Student: The target is a secreted protein from Saccharothrix, or possibly one domain of it: MPPVDAECYVCSSASGERLHLWLKALPGGGVWAWLAESALPAVEFTREESDRLLTLWADLRRMLHAGESSDQLRCVVVTEVDSRQRTVLVYGLQEGFITYWRVGEPRDPVLLDLNAMDELIEAWTDVRT

The starting nanobody is: QVQLQESGGGLVQAGGSLRLSCAGSGRTSGIIIMAWFRQAPGKEREFVSSIDLDGGKTVYRDSVKGRFTIARDNAANAVYLQMNSLKPEDTAVYYCAAHDELNNLAYWGQGTQVTVSS

Structure prediction before any mutation:
């Protein structure tokens, strides 16, 4: 169950799947994030980890808009403060879409087009304001 | 740059065992998680198992829990995947992956074929 004060942002993957991203601001500029379609628990990003994610998303969006593809995957690593357990988010750049998955996730990767990337960046930026 | 080398794949009868190895070389200081993925023909690559190199915490795909064991060799920046009680459904190319926190990069090996005959 998402916390009462989390907001839900709906986006559509490139394959047409509706995704429900729940976001909440955390003290110090962090973000609590939960993808409802994931079998894995929510992730708490520090300000620095959130900044790295936004930078990565902006770069991937720019490359996607330019029609680029790449064999090199990108990742963002988030370390939970209490348990020190790590979450790894992995991104690939294909012709026409970005692939996204979380290490340990049993579902197929999410496919993201430009519109989905714009929606994600806007939602994330909004919650941090 | 990090290079990953898998080995240990092959053909085995259902119920048998194989041990895959993955050794990393190059600039490995930023690597914090190593993982195994697999890909059957016509399917997407899927997560199998991972190990956190700081503390050794492991994660397994549900369908392999109790059959597969991931372990690390701290001295060699290497991981192993012990696969027991193999099933035809486990047939795939198995890829080693490494996740570099410092450079925000993930690396793949070239893959090793595992074929489980009934």
């Amino acid at each position: 169950m998402p916390p009462v004060d989390a907001e839900c942002y709906v986006c559509s993957s490139a394959s047409g799947e509706r995704l429900h991203l729940w976001l909440k601001a955390l003290p110090g500029g962090g973000v609590w994030a939960w993808l409802a379609e994931s079998a894995l628990p929510a992730v708490e990003f520090t300000r620095e980890e959130s900044d790295r994610l936004l930078t990565l998303w902006a770069d991937l969006r720019r490359m996607l808009h330019a029609g680029e593809s790449s064999d090199q995957l990108r990742c963002v690593v988030v370390t939970e403060v209490d348990s020190r357990q790590r979450t790894v988010l992995v991104y690939g750049l294909q012709e026409g879409f970005i692939t996204y998955w979380r290490v340990g996730e049993p579902r197929d990767p999410v496919l993201l087009d430009l519109n989905a990337m714009d929606e994600l960046i806007e939602a994330w930026t909004d919650v941090r304001t | 740059q990090v290079q990953l080398q898998e080995s240990g794949g092959g053909l085995v009868q259902a119920g048998g065992s194989l041990r895959l190895s993955c050794a990393g070389s190059g600039r490995t200081s930023g690597i914090i998680i190593m993982a195994w993925f697999r890909q059957a023909p016509g399917k997407e690559r899927e997560f199998v198992s991972s190990i956190d190199l700081d503390g050794g915490k492991t994660v397994y795909r549900d369908s392999v829990k109790g059959r597969f064991t991931i372990a690390r060799d701290n001295a060699a920046n290497a991981v192993y995947l012990q696969m027991n009680s193999l099933k035809p459904e486990d047939t795939a190319v198995y890829y080693c992956a490494a996740h570099d926190e410092l450079n925000n990069l993930a690396y793949w090996g070239q893959g090793t074929q595992v074929t489980v005959s009934s």

Tutor: All structures and binding effects here are model predictions, so experiments might show something different.

Student: Numbering sequentially along each chain, the first trial changes the nanobody's aspartate 52 to serine and lysine 57 to arginine, both in CDR2. What happens?

Tutor: The starting design, our parent sequence, has no reliable placement on the target, so neither residue has known partners. Predicted affinity decreases. The variant is also unplaced, leaving no contacts to explain why.

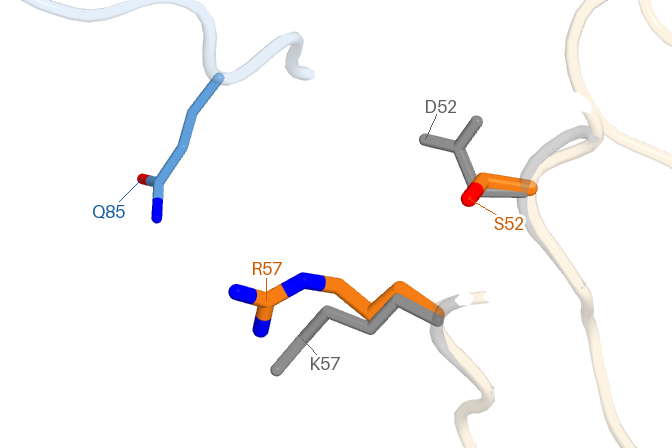
Aspartate 52 to serine and lysine 57 to arginine with target Gln85, binders superimposed, with old side chains gray, new ones orange and target residues blue. Throughout, dashed lines are the polar contacts of just the one model drawn; only those that persist from model to model count as bonds in the text.

Student: What about serine 50 to aspartate in CDR2, with glutamate 101 to glutamine in CDR3?

Tutor: This pair lowers predicted affinity. One loop gains a negative charge and the other loses one, but the binding geometry remains uncertain.

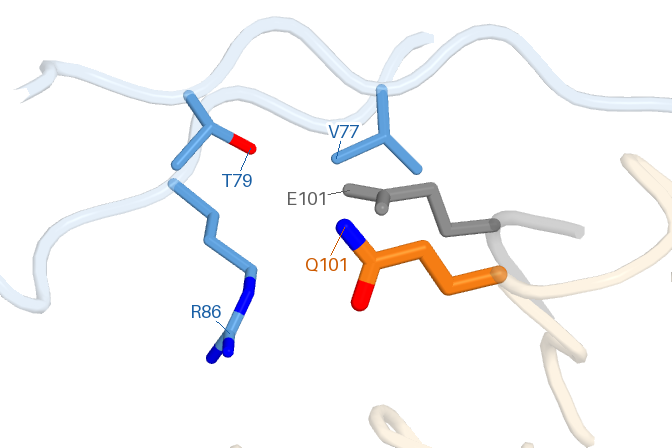
Glutamate 101 to glutamine, with target Val77, Thr79 and Arg86.

Student: And aspartate 52 to asparagine, plus aspartate 100 to asparagine in CDR3?

Tutor: Predicted affinity falls. Both mutations remove charge while keeping the shape, and no dependable pose emerges.

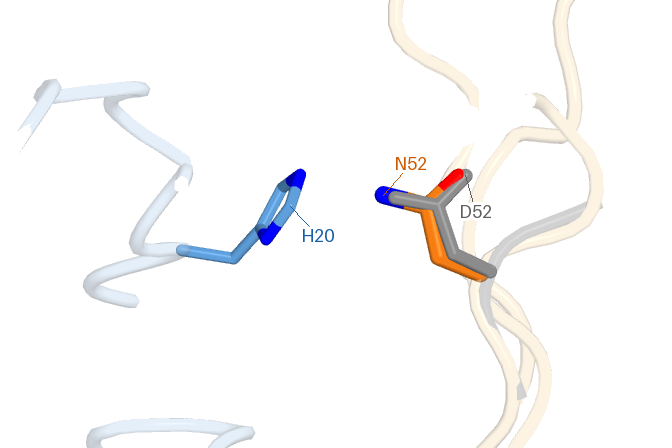
Aspartate 52 to asparagine with target His20, binders superimposed.

Student: How do serine 50 to arginine and aspartate 54 to tryptophan fare?

Tutor: With these bulkier CDR2 side chains, predicted affinity decreases. The nanobody is still unplaced, so I cannot point to a clash.

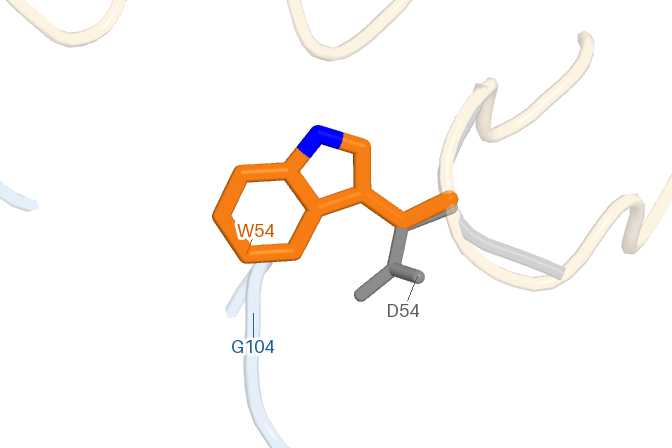
Aspartate 54 to tryptophan with target Gly104, binders superimposed.

Student: In CDR3, what about histidine 99 to tyrosine and alanine 106 to proline?

Tutor: Predicted affinity drops. Proline restricts the backbone and removes a hydrogen-bond donor, but without a trustworthy complex the cause is open.

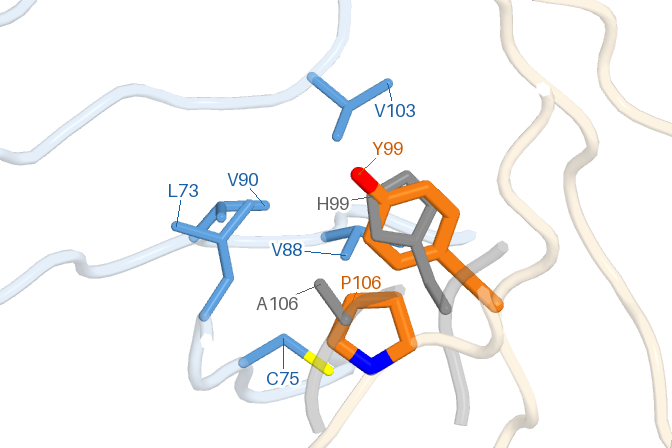
Histidine 99 to tyrosine and alanine 106 to proline, with target Leu73, Cys75, Val88, Val90 and Val103.

Student: Suppose we change leucine 105 to phenylalanine and alanine 106 to leucine.

Tutor: The result is lower predicted affinity. Extra hydrophobic bulk in CDR3 does not settle the nanobody onto a site.

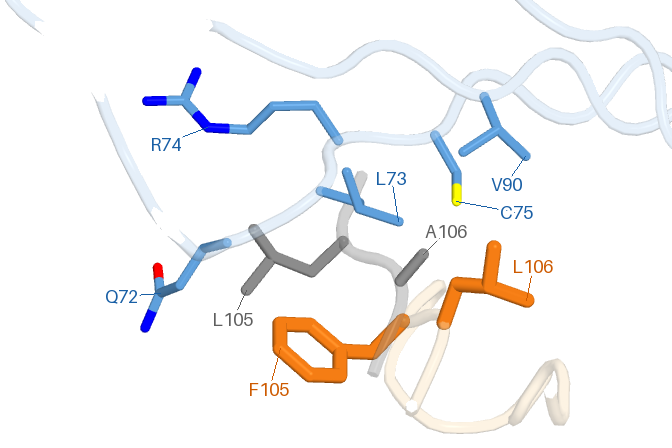
Leucine 105 to phenylalanine and alanine 106 to leucine, with target Gln72, Leu73, Arg74, Cys75 and Val90.

Student: What follows from isoleucine 32 to proline in CDR1, with aspartate 100 to asparagine?

Tutor: A decrease in predicted affinity, with the pose unresolved. Asn100 has now appeared in two unfavorable pairs, though never alone.

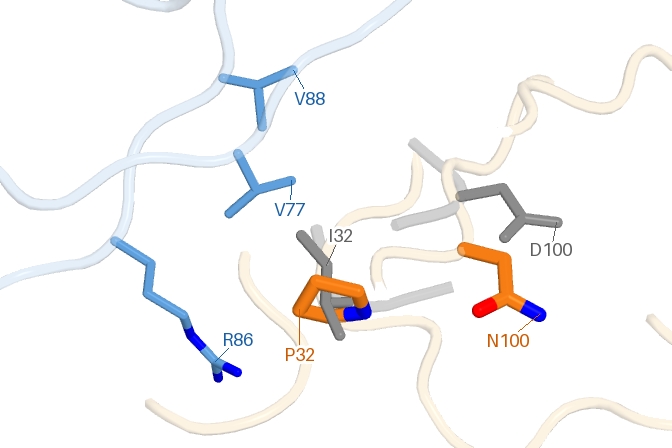
Isoleucine 32 to proline and aspartate 100 to asparagine, with target Val77, Arg86 and Val88.

Student: And lysine 57 to threonine with leucine 105 to lysine?

Tutor: Predicted affinity goes down, with no credible contacts to interpret. The starting design remains the parent sequence.

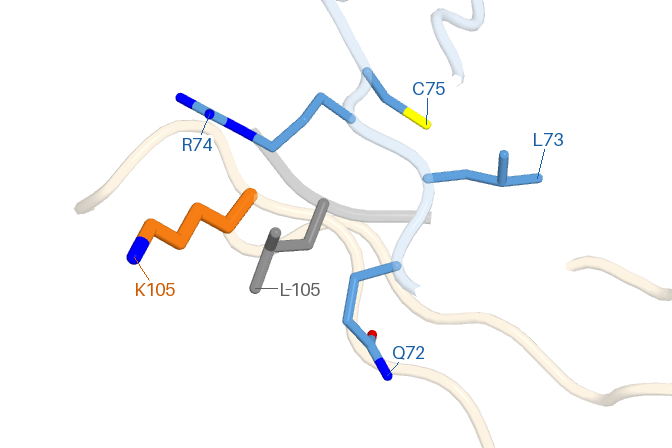
Leucine 105 to lysine, with target Gln72, Leu73, Arg74 and Cys75.

Student: What about isoleucine 32 to valine, with glycine 55 to asparagine in CDR2?

Tutor: Neither old residue has a defined partner. Predicted affinity increases greatly, and this becomes the parent sequence. The nanobody now has a convincing pose, with Val32 resting against target Val77 and Arg86, and Asn55 grazing target Arg84.

Valine keeps isoleucine's branched, hydrophobic character but is one carbon smaller, which may fit this spot better without proline's backbone restriction. Asparagine could also alter the shape of CDR2, so the credit cannot be divided.

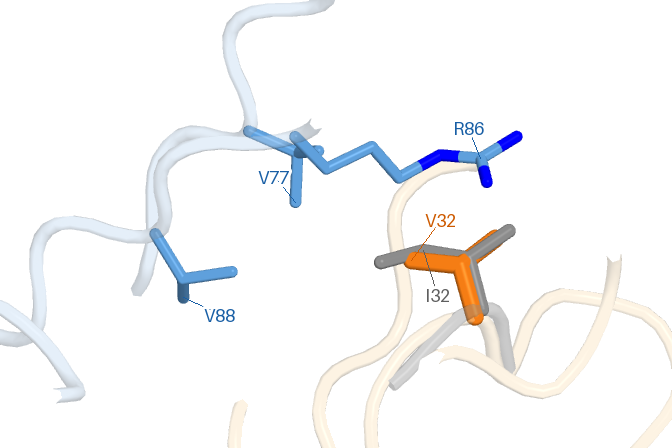
Isoleucine 32 to valine, with target Val77, Arg86 and Val88.

Student: How about aspartate 54 to glutamine and alanine 106 to leucine?

Tutor: In the parent sequence, Asp54 forms a salt bridge with target Arg86. Ala106 lies against target Leu73 and Cys75, with a hydrogen bond between its backbone and Leu73's. Predicted affinity decreases sharply, and the pose is no longer reliable. Glutamine cannot supply the charge, and leucine may crowd a close backbone approach. Either could be responsible.

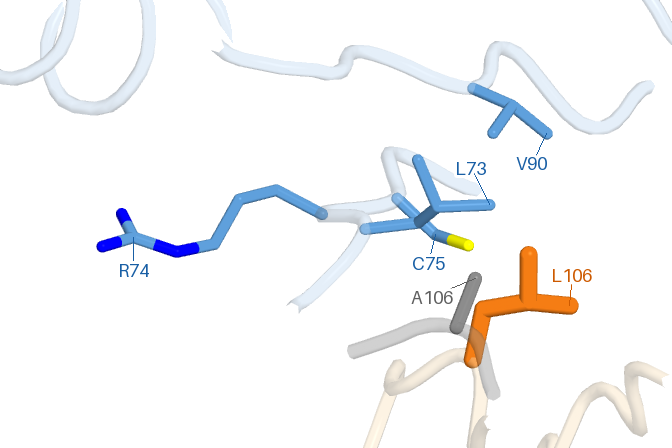
Alanine 106 to leucine, with target Leu73, Arg74, Cys75 and Val90.

Student: What do lysine 57 to histidine and leucine 105 to aspartate do?

Tutor: Lys57 touches and hydrogen-bonds to target Gln85, while Leu105 leans on target Gln72. Predicted affinity increases, and both mutations enter the parent sequence. His57 still touches Gln85, without the hydrogen bond. Asp105 lies against target Arg74, forms a salt bridge with it, and bonds backbone to backbone with target Cys75.

The pose also shifts. The nanobody's Ile33, Phe37 and Glu44 gain contacts with target Thr87, Leu73 and Gln94, respectively. Its Phe47 leaves target Gly104, His99 leaves target Val103, and Ala106 loses its backbone bond. Pairing an acid with Arg74 plausibly helps, but nothing isolates that effect.

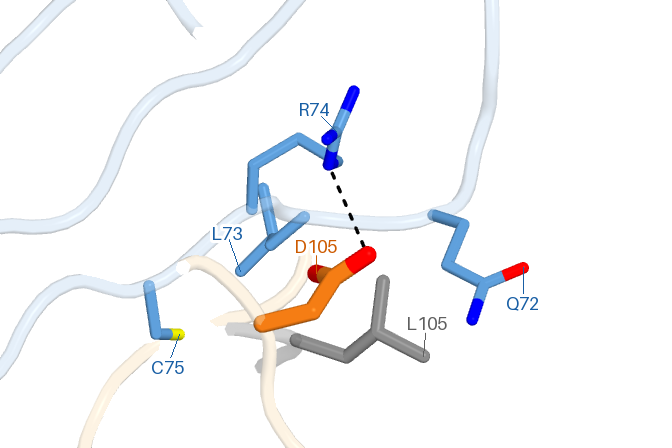
Leucine 105 to aspartate, with target Gln72, Leu73, Arg74 and Cys75.

Student: Then leucine 102 to tyrosine and aspartate 105 to glutamate, both in CDR3?

Tutor: Leu102 hydrogen-bonds through its backbone to Arg52 on a target helix, and Asp105 has the Arg74 and Cys75 contacts just described. Here predicted affinity declines. Tyr102 only brushes Arg52. Glu105 keeps the packing and salt bridge with Arg74 but loses the backbone bond. The longer acid or the bulky ring may displace the loop, so keeping the charge pair is evidently not enough.

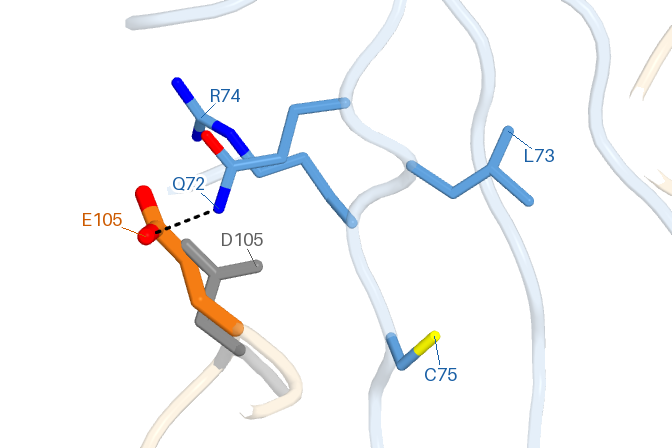
Aspartate 105 to glutamate, with target Gln72, Leu73, Arg74 and Cys75.

Student: What about asparagine 103 to glutamine and asparagine 104 to isoleucine?

Tutor: Asn103 scarcely meets target Cys75. Asn104 sits against target Arg52 and Leu56, hydrogen-bonds to Arg52's backbone, and makes a backbone bond with Cys75. There is a large increase in predicted affinity, giving a new parent sequence. Gln103 just reaches Arg52, and Ile104 rests against Arg52 without the old hydrogen bonds. In the nanobody framework, Phe37 trades target Trp101 for Val90.

The contacts do not readily explain so large a gain. Isoleucine may suit the hydrocarbon stem of arginine and cost less to remove from water than asparagine, but Gln103 could contribute too.

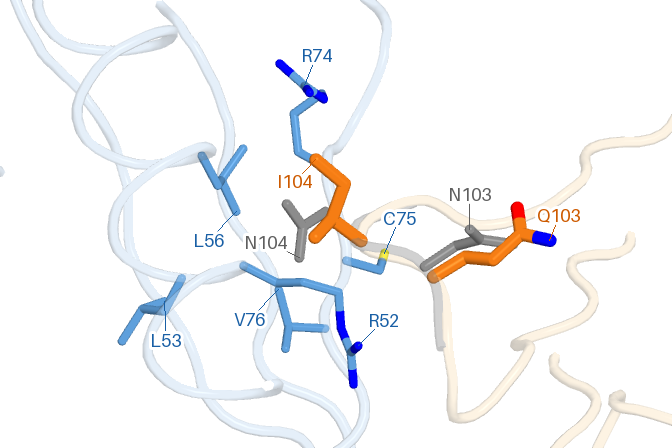
Asparagine 103 to glutamine and asparagine 104 to isoleucine, with target Arg52, Leu53, Leu56, Arg74, Cys75 and Val76.

Student: And valine 32 to phenylalanine with leucine 102 to aspartate?

Tutor: Val32 nestles against target Val77 and Arg86, while Leu102 now makes only slight contact with target Arg52. Predicted affinity falls steeply, and the placement becomes uncertain. A ring may be too large at 32, consistent with the earlier gain when that side chain shrank, though the new charge at 102 could also disturb CDR3.

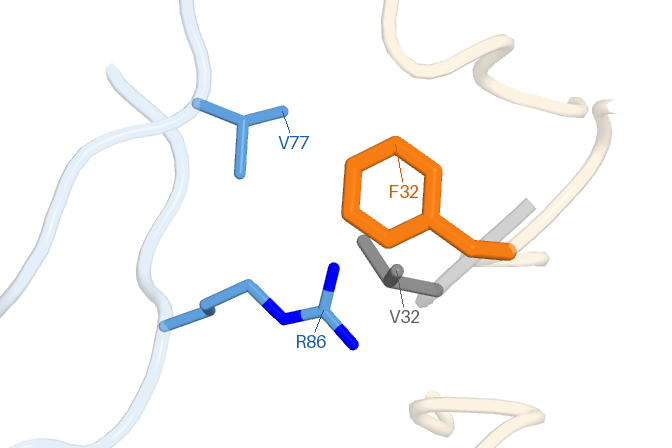
Valine 32 to phenylalanine, with target Val77 and Arg86.

Student: What happens with isoleucine 33 to tyrosine and glutamate 101 to aspartate?

Tutor: Ile33, in CDR1, lies along a target strand at Arg86, Thr87 and Val88, and Glu101 forms a salt bridge with Arg86. The pair brings a large decrease in predicted affinity and leaves no dependable pose. Tyrosine may overfill the space, or the shorter aspartate may fall short of Arg86.

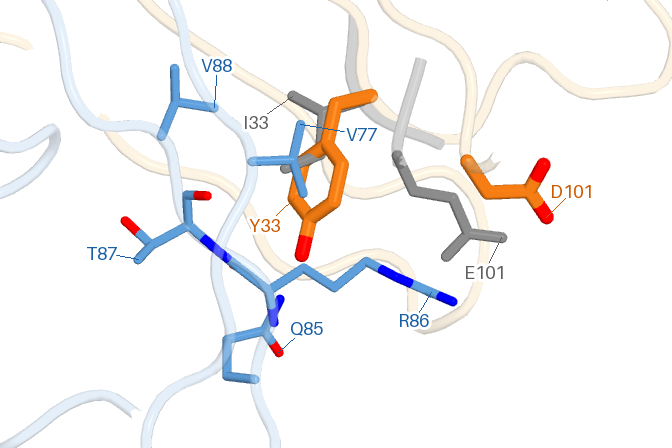
Isoleucine 33 to tyrosine and glutamate 101 to aspartate with target Val77, Gln85, Arg86, Thr87 and Val88, binders superimposed.

Student: How do serine 50 to valine and histidine 99 to leucine compare?

Tutor: Ser50 lightly touches target Val103, and His99 covers target Cys75, Val77 and Val88. Predicted affinity is much lower, with no trustworthy placement. Although these partners are hydrophobic, histidine's flat, compact ring may fit them in a way that neither leucine nor the earlier tyrosine can. Valine might instead crowd position 50.

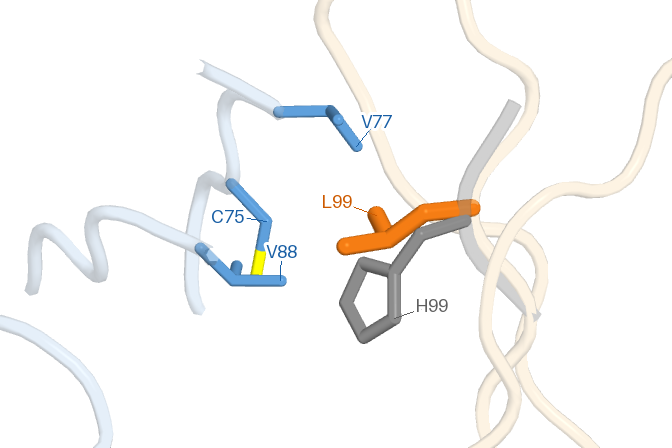
Histidine 99 to leucine with target Cys75, Val77 and Val88, binders superimposed.

Student: Which design is best overall?

Tutor: The one carrying Val32, Asn55, His57, Gln103, Ile104 and Asp105. It has a confidently modelled interface and far higher predicted affinity than the start.

Its sequence is: QVQLQESGGGLVQAGGSLRLSCAGSGRTSGIVIMAWFRQAPGKEREFVSSIDLDNGHTVYRDSVKGRFTIARDNAANAVYLQMNSLKPEDTAVYYCAAHDELQIDAYWGQGTQVTVSS

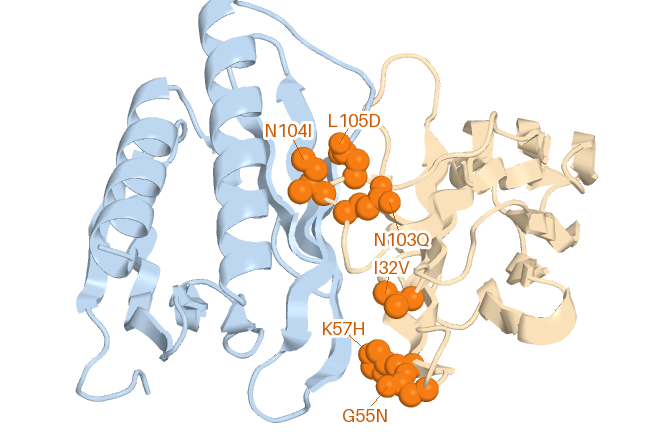
The whole final complex, with the target pale blue, the binder pale orange and side chains that differ from the start as orange spheres.

Student: So what does this target want from a binder?

Tutor: The predictions favor compact side chains over its hydrophobic strands: the nanobody's Val32, Ile33, His99 and Ala106 together cover target Cys75, Val77 and Val88. The framework extends this surface, with Phe37, Arg45 and Trp108 on target Leu73, and Phe47 on target Trp101 and Val103.

Around that patch, they favor acids facing arginines: the nanobody's Asp54 and Glu101 with target Arg86, and Asp105 with target Arg74. Polar Asp52 and Asn55 hydrogen-bond to target Gln85, which His57 also touches, while Glu44 bonds to target Gln94. Hydrophobic Ile104 meets the target helix at Arg52.

The predictions argue against bulky replacements at binder positions 32, 33 and 106, replacing His99, neutralizing Asp54, or changing the length of the acids at 101 and 105. Because every mutation comes paired with another, each preference remains an inference.